# Designing a minibinder against a DUF6879 protein

The target is a DUF6879 domain-containing protein from Pseudonocardiaceae, possibly just one domain of it.

Target sequence: MTWAEHGPDALGELLDNVTLSSWRWECQGDYSAIDADLMRRWRAGLGRDPAADQPWIDYVQDLVQRGIPFQRVRLLTDPITEYLRCQLDVSYMNVDAGEDIRWVEQHAAARLGMPAYDYYLIDDARVAVLVFGDNGLLAGLRTSTAGEVISQHRRWRDVIWPHAVPHRQFLAGLTARKDQ

Starting binder: MRRRDRSGRFPAKYLLFRYILALIDQIAELGTREEKLRLAEEALRYAKSLDEEDREEVRERIREVI

Backbone model:
Amino acid sequence: MTWAEHGPDALGELLDNVTLSSWRWECQGDYSAIDADLMRRWRAGLGRDPAADQPWIDYVQDLVQRGIPFQRVRLLTDPITEYLRCQLDVSYMNVDAGEDIRWVEQHAAARLGMPAYDYYLIDDARVAVLVFGDNGLLAGLRTSTAGEVISQHRRWRDVIWPHAVPHRQFLAGLTARKDQ
Amino acid sequence: MRRRDRSGRFPAKYLLFRYILALIDQIAELGTREEKLRLAEEALRYAKSLDEEDREEVRERIREVI
């Protein structure tokens, strides 16, 4: 069987079982349904809630301190969504925890042939595709350890990673263009 | 809990709790009464695996939007 289907509750179990590395392609541009409390706080000028976010921060710090990279590339959509404006503002906490968050602009990702779906590549040996529903919430996962699936998803990572700009560098570049 | 669990199990419970809260936000914003009740039942099904403090928060959040 090339692919296995799972409900949305499988995402946490997937992440609980990272032992060597986690890499993610993040391309929908708007996860406001998942992050509704964050969006409400950000619109009100309050920023991230450190207490609410601390469990994720602790998880990332633990992995990274054990030498397990936790990486993602985020697509900056054109036009930039309100969600991504929020994420540009607040992802410093994740980066400070050790998450390696990088950005790529939409036309570059399209030129490089990146897929239109989000996925994790876990331990360089398992692919998990995130399936989102019409309500913007995660509807499920599709997972595979088949060699041809892993090879294709590694190729996409290897293609996009050199073009992805680390978060703080990306912000500095945006601020410089904006001041022009 | 007296000590926060920093093991790999922590993401599963945290992400499940976040997912449940996001379902409840859908109840508040977009459902018909039948859809609201269906989503509330789904949220409560997922909440069975949470600890009691988180389950009670889920129930309180549902009451606020139903």

Every structure and every effect on binding described here comes from computer prediction rather than measurement.

## The binder's first helix and the loop before it

Q: Is there any binding benefit from the binder substitutions L15→V and R18→W?

A: None. They are a large predicted liability. In the starting binder, first-helix residue L15 rests against target L11, G12 and W56, while R18 forms a salt bridge with target D35. The variant cannot be placed reliably. Valine's shorter reach or the lost positive charge could be responsible.

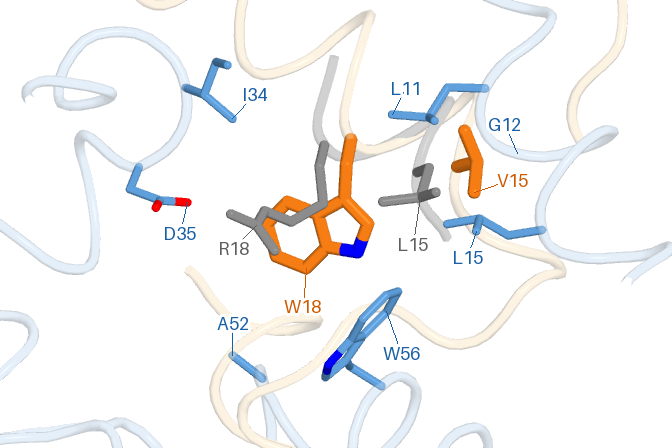
L15→V and R18→W are overlaid on the earlier pose near target L11, W56 and D35, with old side chains gray, new ones orange and target residues blue. The close-ups each come from a single predicted structure, whose polar contacts are dashed; the discussion ignores those that don't recur across predictions.

Q: After R4→Y, does the binder hold the target more or less avidly?

A: Apparently neither; predicted binding looks unchanged. This loop arginine only grazes target D58, and tyrosine only grazes target P55 and Y59, so neither seems to contribute much. The starting binder stays.

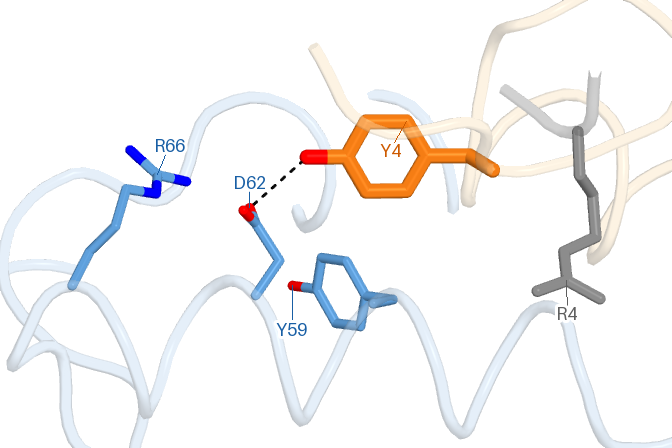
R4→Y is shown near target Y59, D62 and R66, with the old binder overlaid on the new pose.

Q: Does A22→I make the binder bind better?

A: No, it is predicted to bind far worse. Binder A22, in the first helix, sits against L137 in a target loop. With isoleucine, no dependable pose emerges, suggesting that this close fit has no room for a bulky, branched side chain.

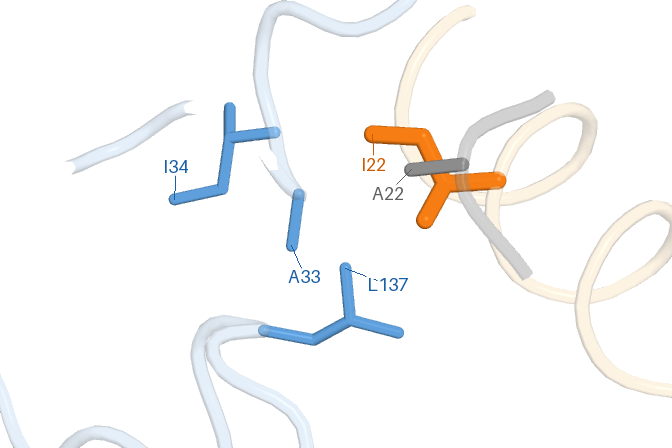
A22→I is shown beside target A33, I34 and L137.

Q: Do R4→E and L16→H bring any benefit?

A: No, they carry a heavy predicted cost. Binder R4 and L16 only brush target D58 and D9, respectively, yet the variant's placement becomes uncertain. Such light contacts explain little, though glutamate might be repelled by the acidic surface, or histidine might suit the first helix less than leucine.

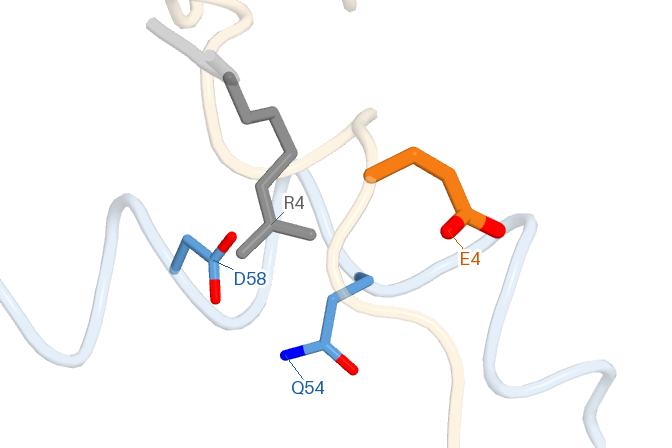
R4→E is overlaid on the earlier pose near target Q54 and D58.

Q: After F10→M and L16→I, is binding more or less avid?

A: Apparently neither, according to the prediction. Binder loop position 10 trades target P55 for D16, I16 settles against target D9, and binder P11 picks up target L15. The contacts shift without a net gain, and neither substitution is kept.

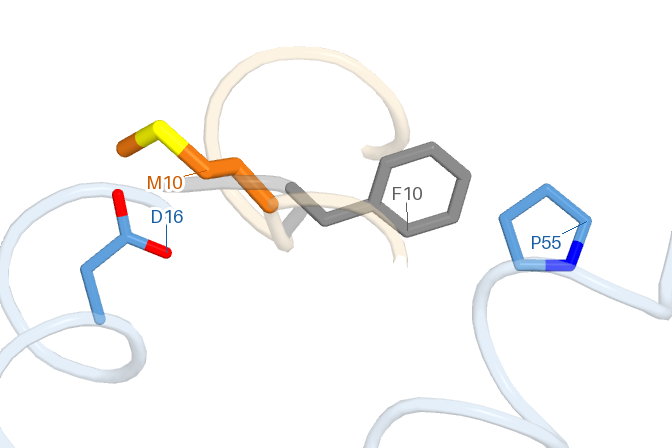
F10→M is shown with target D16 and P55.

Q: Do L16→I and R18→M improve binding?

A: No, modelled binding falls. The binder's light touch on target D9 and its salt bridge to target D35 give way to an uncertain pose. Since L16→I is tolerated alongside F10→M, suspicion falls on R18→M: methionine is long, but cannot pair with aspartate.

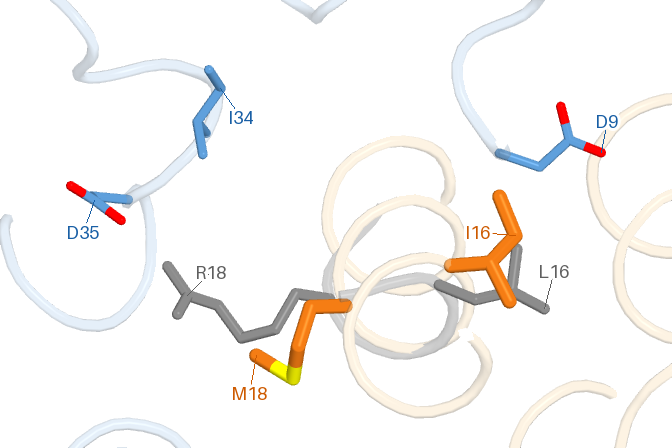
L16→I and R18→M are shown with target D9, I34 and D35.

## Around target D16 and the binder's supporting helices

Q: Is there any benefit from P11→I?

A: Yes, a predicted benefit. At the start of the binder's first helix, proline meets target D16 and Y59. Isoleucine keeps these, reaches target L15 and W56, and makes a backbone hydrogen bond to target D16. It probably fills the hydrophobic patch better while supplying the backbone NH that proline lacks. This variant becomes the best design so far.

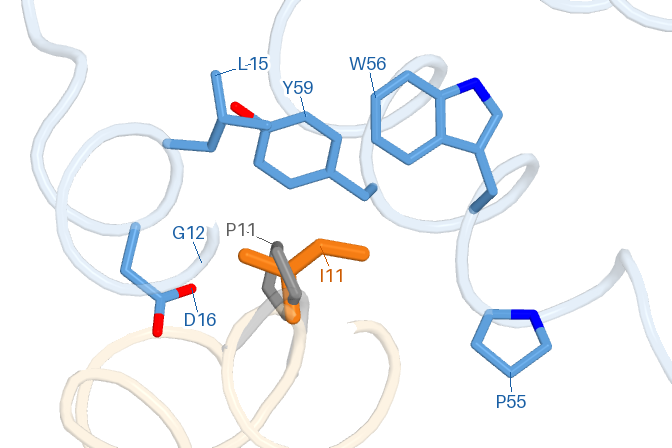
P11→I is shown among target L15, D16, W56 and Y59.

Q: After L39→K, does the binder bind more or less avidly?

A: Neither, it seems; computed binding holds level. Position 39, in the binder's second helix, makes no lasting target contact with either side chain. Elsewhere, binder Q26 gains packing and hydrogen bonds with target N135, but the substitution is not kept.

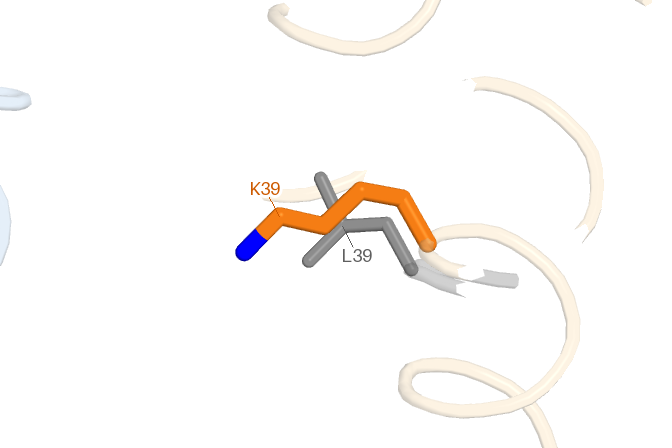
L39→K is shown with no target residue close enough to draw.

Q: Do A12→L and R61→E make binding better?

A: No, it is expected to weaken. First-helix A12 lies against target G12 and hydrogen bonds through its backbone to target D16. Leucine adds contact with target E13 but loses that bond, while binder I11 loses its own and its contact with target L15. The larger residue may lever the helix away. However, third-helix R61 also gives up its salt bridge to target D37, so the blame cannot be assigned.

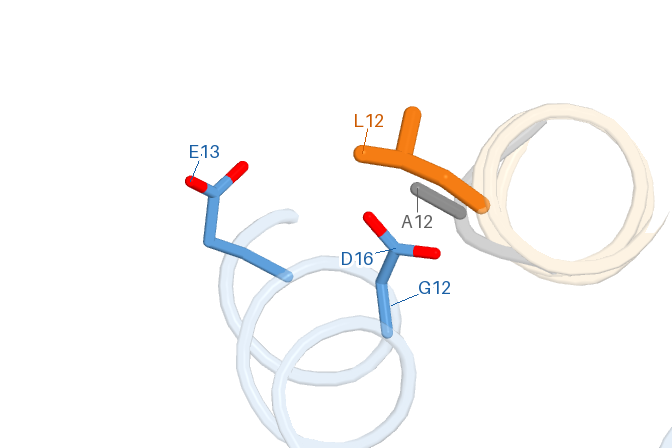
A12→L is shown beside target G12, E13 and D16.

Q: Is there anything to gain from L15→F and R61→Y?

A: No, the pair is a predicted liability. Binder L15 now touches target L11, and phenylalanine extends this to target G12, L15 and W56. Meanwhile, Y61 replaces the salt bridge to target D37 with a glancing touch on target R40. The ring may crowd the site, or the lost charge pair may outweigh its added packing.

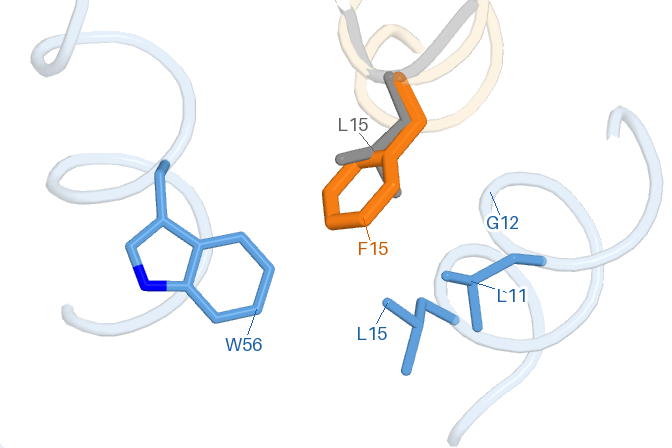
L15→F is shown among target L11, G12, L15 and W56.

Q: After F10→R and I20→A, is binding more or less avid?

A: More avid, the prediction suggests. Binder position 10 leaves target P55 and lightly meets target D16, whose charge suits arginine. First-helix position 20 has no stable target contact before or after. Elsewhere, binder L16 packs against target D9, and binder R18 gains packing and a hydrogen bond to the backbone at target I34. The helix may be seated better, though neither substitution can be credited alone. Both join I11 in the best design so far.

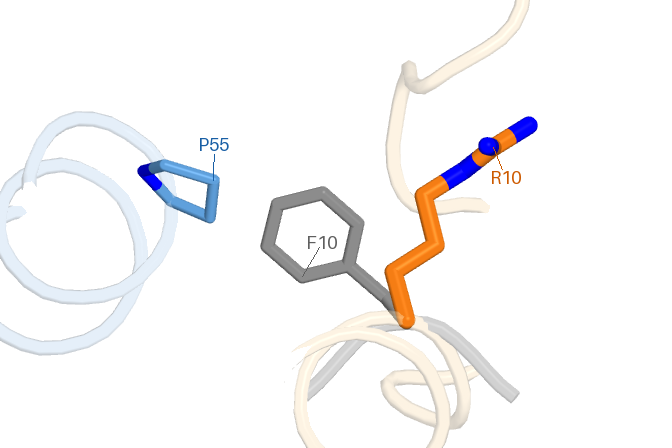
F10→R is shown with target P55.

## The flanks of the site and the target's loops

Q: Do G8→Y and D25→E make the binder bind better?

A: No, predicted binding stays about the same. Binder loop residue G8 skims target D16, whereas tyrosine lies against target Y59 and L63. In the first helix, E25 keeps the salt bridge to target R40, meets target A36 and avoids aspartate's close approach to the like-charged target D37. Binder L15 also reaches target W56. These attractive-looking contacts bring no net gain, and the pair is set aside.

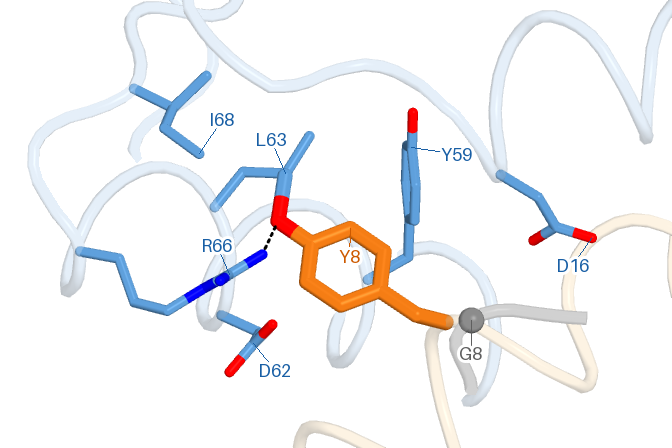
G8→Y is shown near target D16, Y59 and L63.

Q: Does Y46→R offer any binding benefit?

A: None. It is a predicted liability. From the binder's second helix, Y46 covers target P8 and D9. Arginine keeps P8 and forms a salt bridge with D9, while binder R18 loses its packing against target I34. The broad ring seems worth more here than an exposed charge pair.

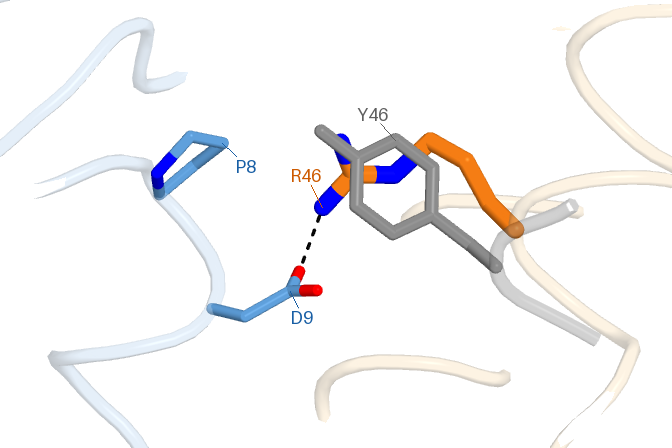
Y46→R is shown with target P8 and D9.

Q: After R10→K and Y19→W, does the binder bind more or less avidly?

A: Less avidly, in the model. Lysine skims target D16 just as arginine does. First-helix Y19 touches target P8, L137 and L138 and hydrogen bonds to the L138 backbone. Tryptophan gains target I34 but loses L137 and that bond, and binder Y46 slips off target P8. This makes Y19→W the likelier culprit, though it is not tested alone.

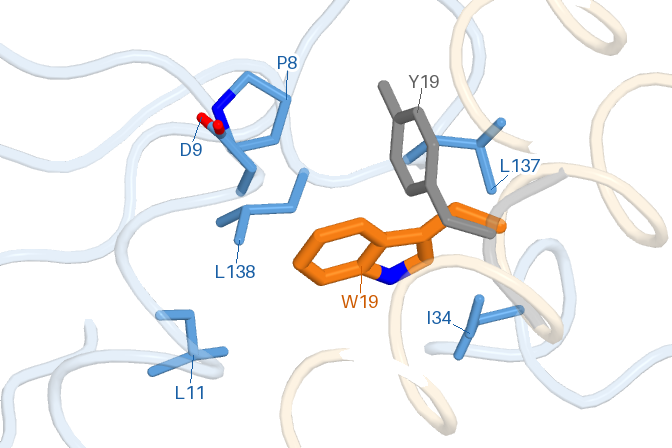
Y19→W is shown among target P8, I34, L137 and L138.

Q: Does D25→N improve binding?

A: No, computed binding is about the same. Binder D25 pairs with target R40 but sits near the negative target D37. Neutral asparagine only brushes target A36 and D37. Losing an attraction and a repulsion together may cancel out, and D25 stays.

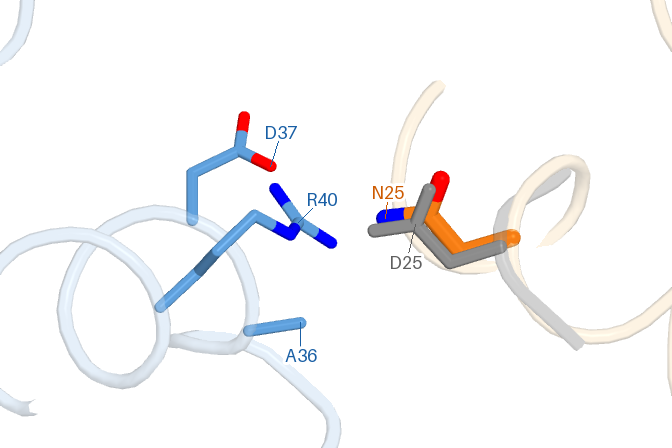
D25→N is shown near target A36, D37 and R40.

## The binder's framework and the rim of the site

Q: Is there any benefit from A28→P and K48→S?

A: Yes, binding is predicted to benefit. Neither position, in the binder's first and second helices respectively, holds a steady target contact before or after. The contacts do not explain the gain; an effect on the binder's own shape is possible. Both substitutions enter the best design so far.

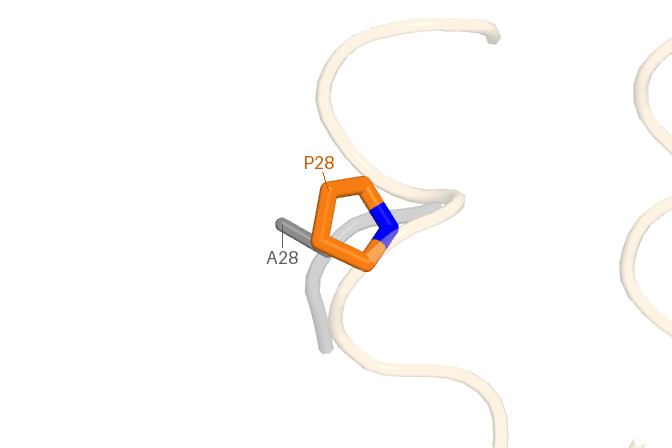
A28→P is shown with no target residue near enough to draw.

Q: After M1→F and Y19→F, is binding more or less avid?

A: Less avid, the model suggests. The binder's first residue has no lasting target contact either way. F19 keeps target P8 and L138, but loses L137 and, lacking a hydroxyl, the bond to the L138 backbone. Binder R18 and A22 also lose packing against target I34, and binder Y46 against target D9. As with tryptophan, losing tyrosine's anchor may loosen its neighbours, although a second substitution again clouds the comparison.

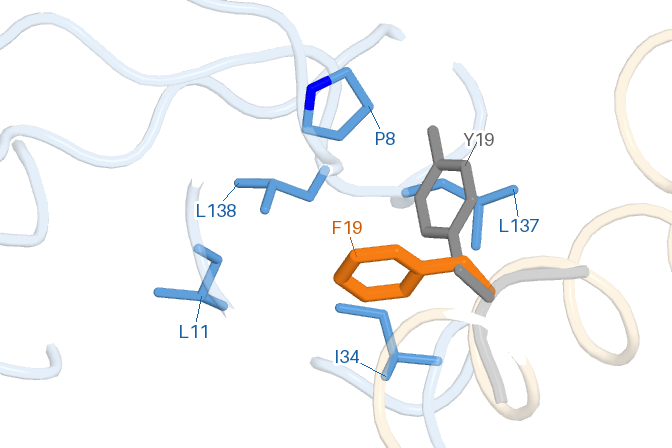
Y19→F is shown among target P8, L137 and L138.

Q: Do R9→N and D25→N make the binder bind better?

A: No, predicted binding hardly moves. Binder loop position 9 stays free of steady contacts. Binder D25 now only grazes target A36, while asparagine hydrogen bonds to target D37. Binder R61 gains a salt bridge to D37 too, but binder Y46 loses target D9. The changes may offset one another, and neither substitution is kept.

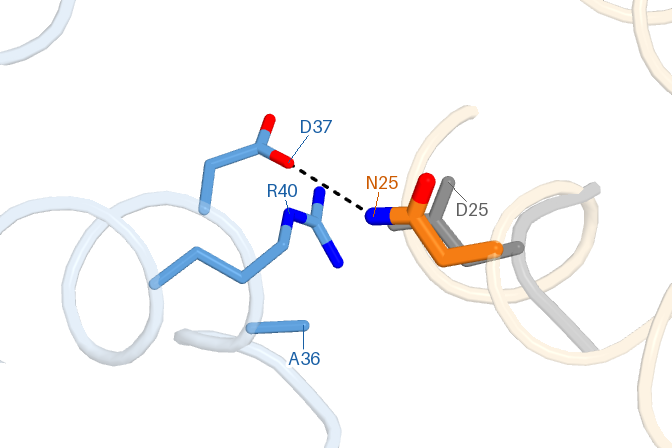
D25→N is shown beside target A36, D37 and R40.

## What this target wants from a binder

The best design overall carries F10→R, P11→I, I20→A, A28→P and K48→S. It is predicted to bind far better than the start, with a confidently modelled interface.

Final binder: MRRRDRSGRRIAKYLLFRYALALIDQIPELGTREEKLRLAEEALRYASSLDEEDREEVRERIREVI

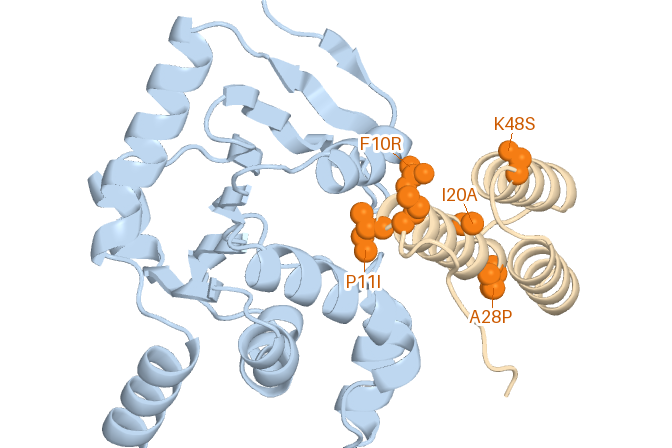
The whole final complex shows the target in pale blue and the binder in pale orange, with side chains that differ from the start as orange spheres.

The predictions favor an interface carried by the binder's first helix. The clearest gain is isoleucine at position 11, against target L15, W56 and Y59. Target D16 accepts backbone hydrogen bonds from binder I11 and A12 and, in the final model, a salt bridge from binder R10. Binder Y14 covers target P55 and W56, while binder L15 and L16 meet target L11 and D9.

Further along, they favor arginine at binder position 18 for target I34 and D35, and tyrosine at 19 for packing and a hydrogen bond to the target L138 backbone. Binder A22 and L23 meet target L137, binder Q26 bonds with target N135, and the ring of binder Y46 covers target P8 and D9.

The predictions argue against isoleucine at binder position 22 and arginine at 46. Less certainly, because the substitutions come in pairs, they discourage enlarging binder A12 or replacing binder L15, R18, Y19 or R61. Binder positions 25 and 39 tolerate the substitutions tried, and added contacts alone do not ensure better predicted binding.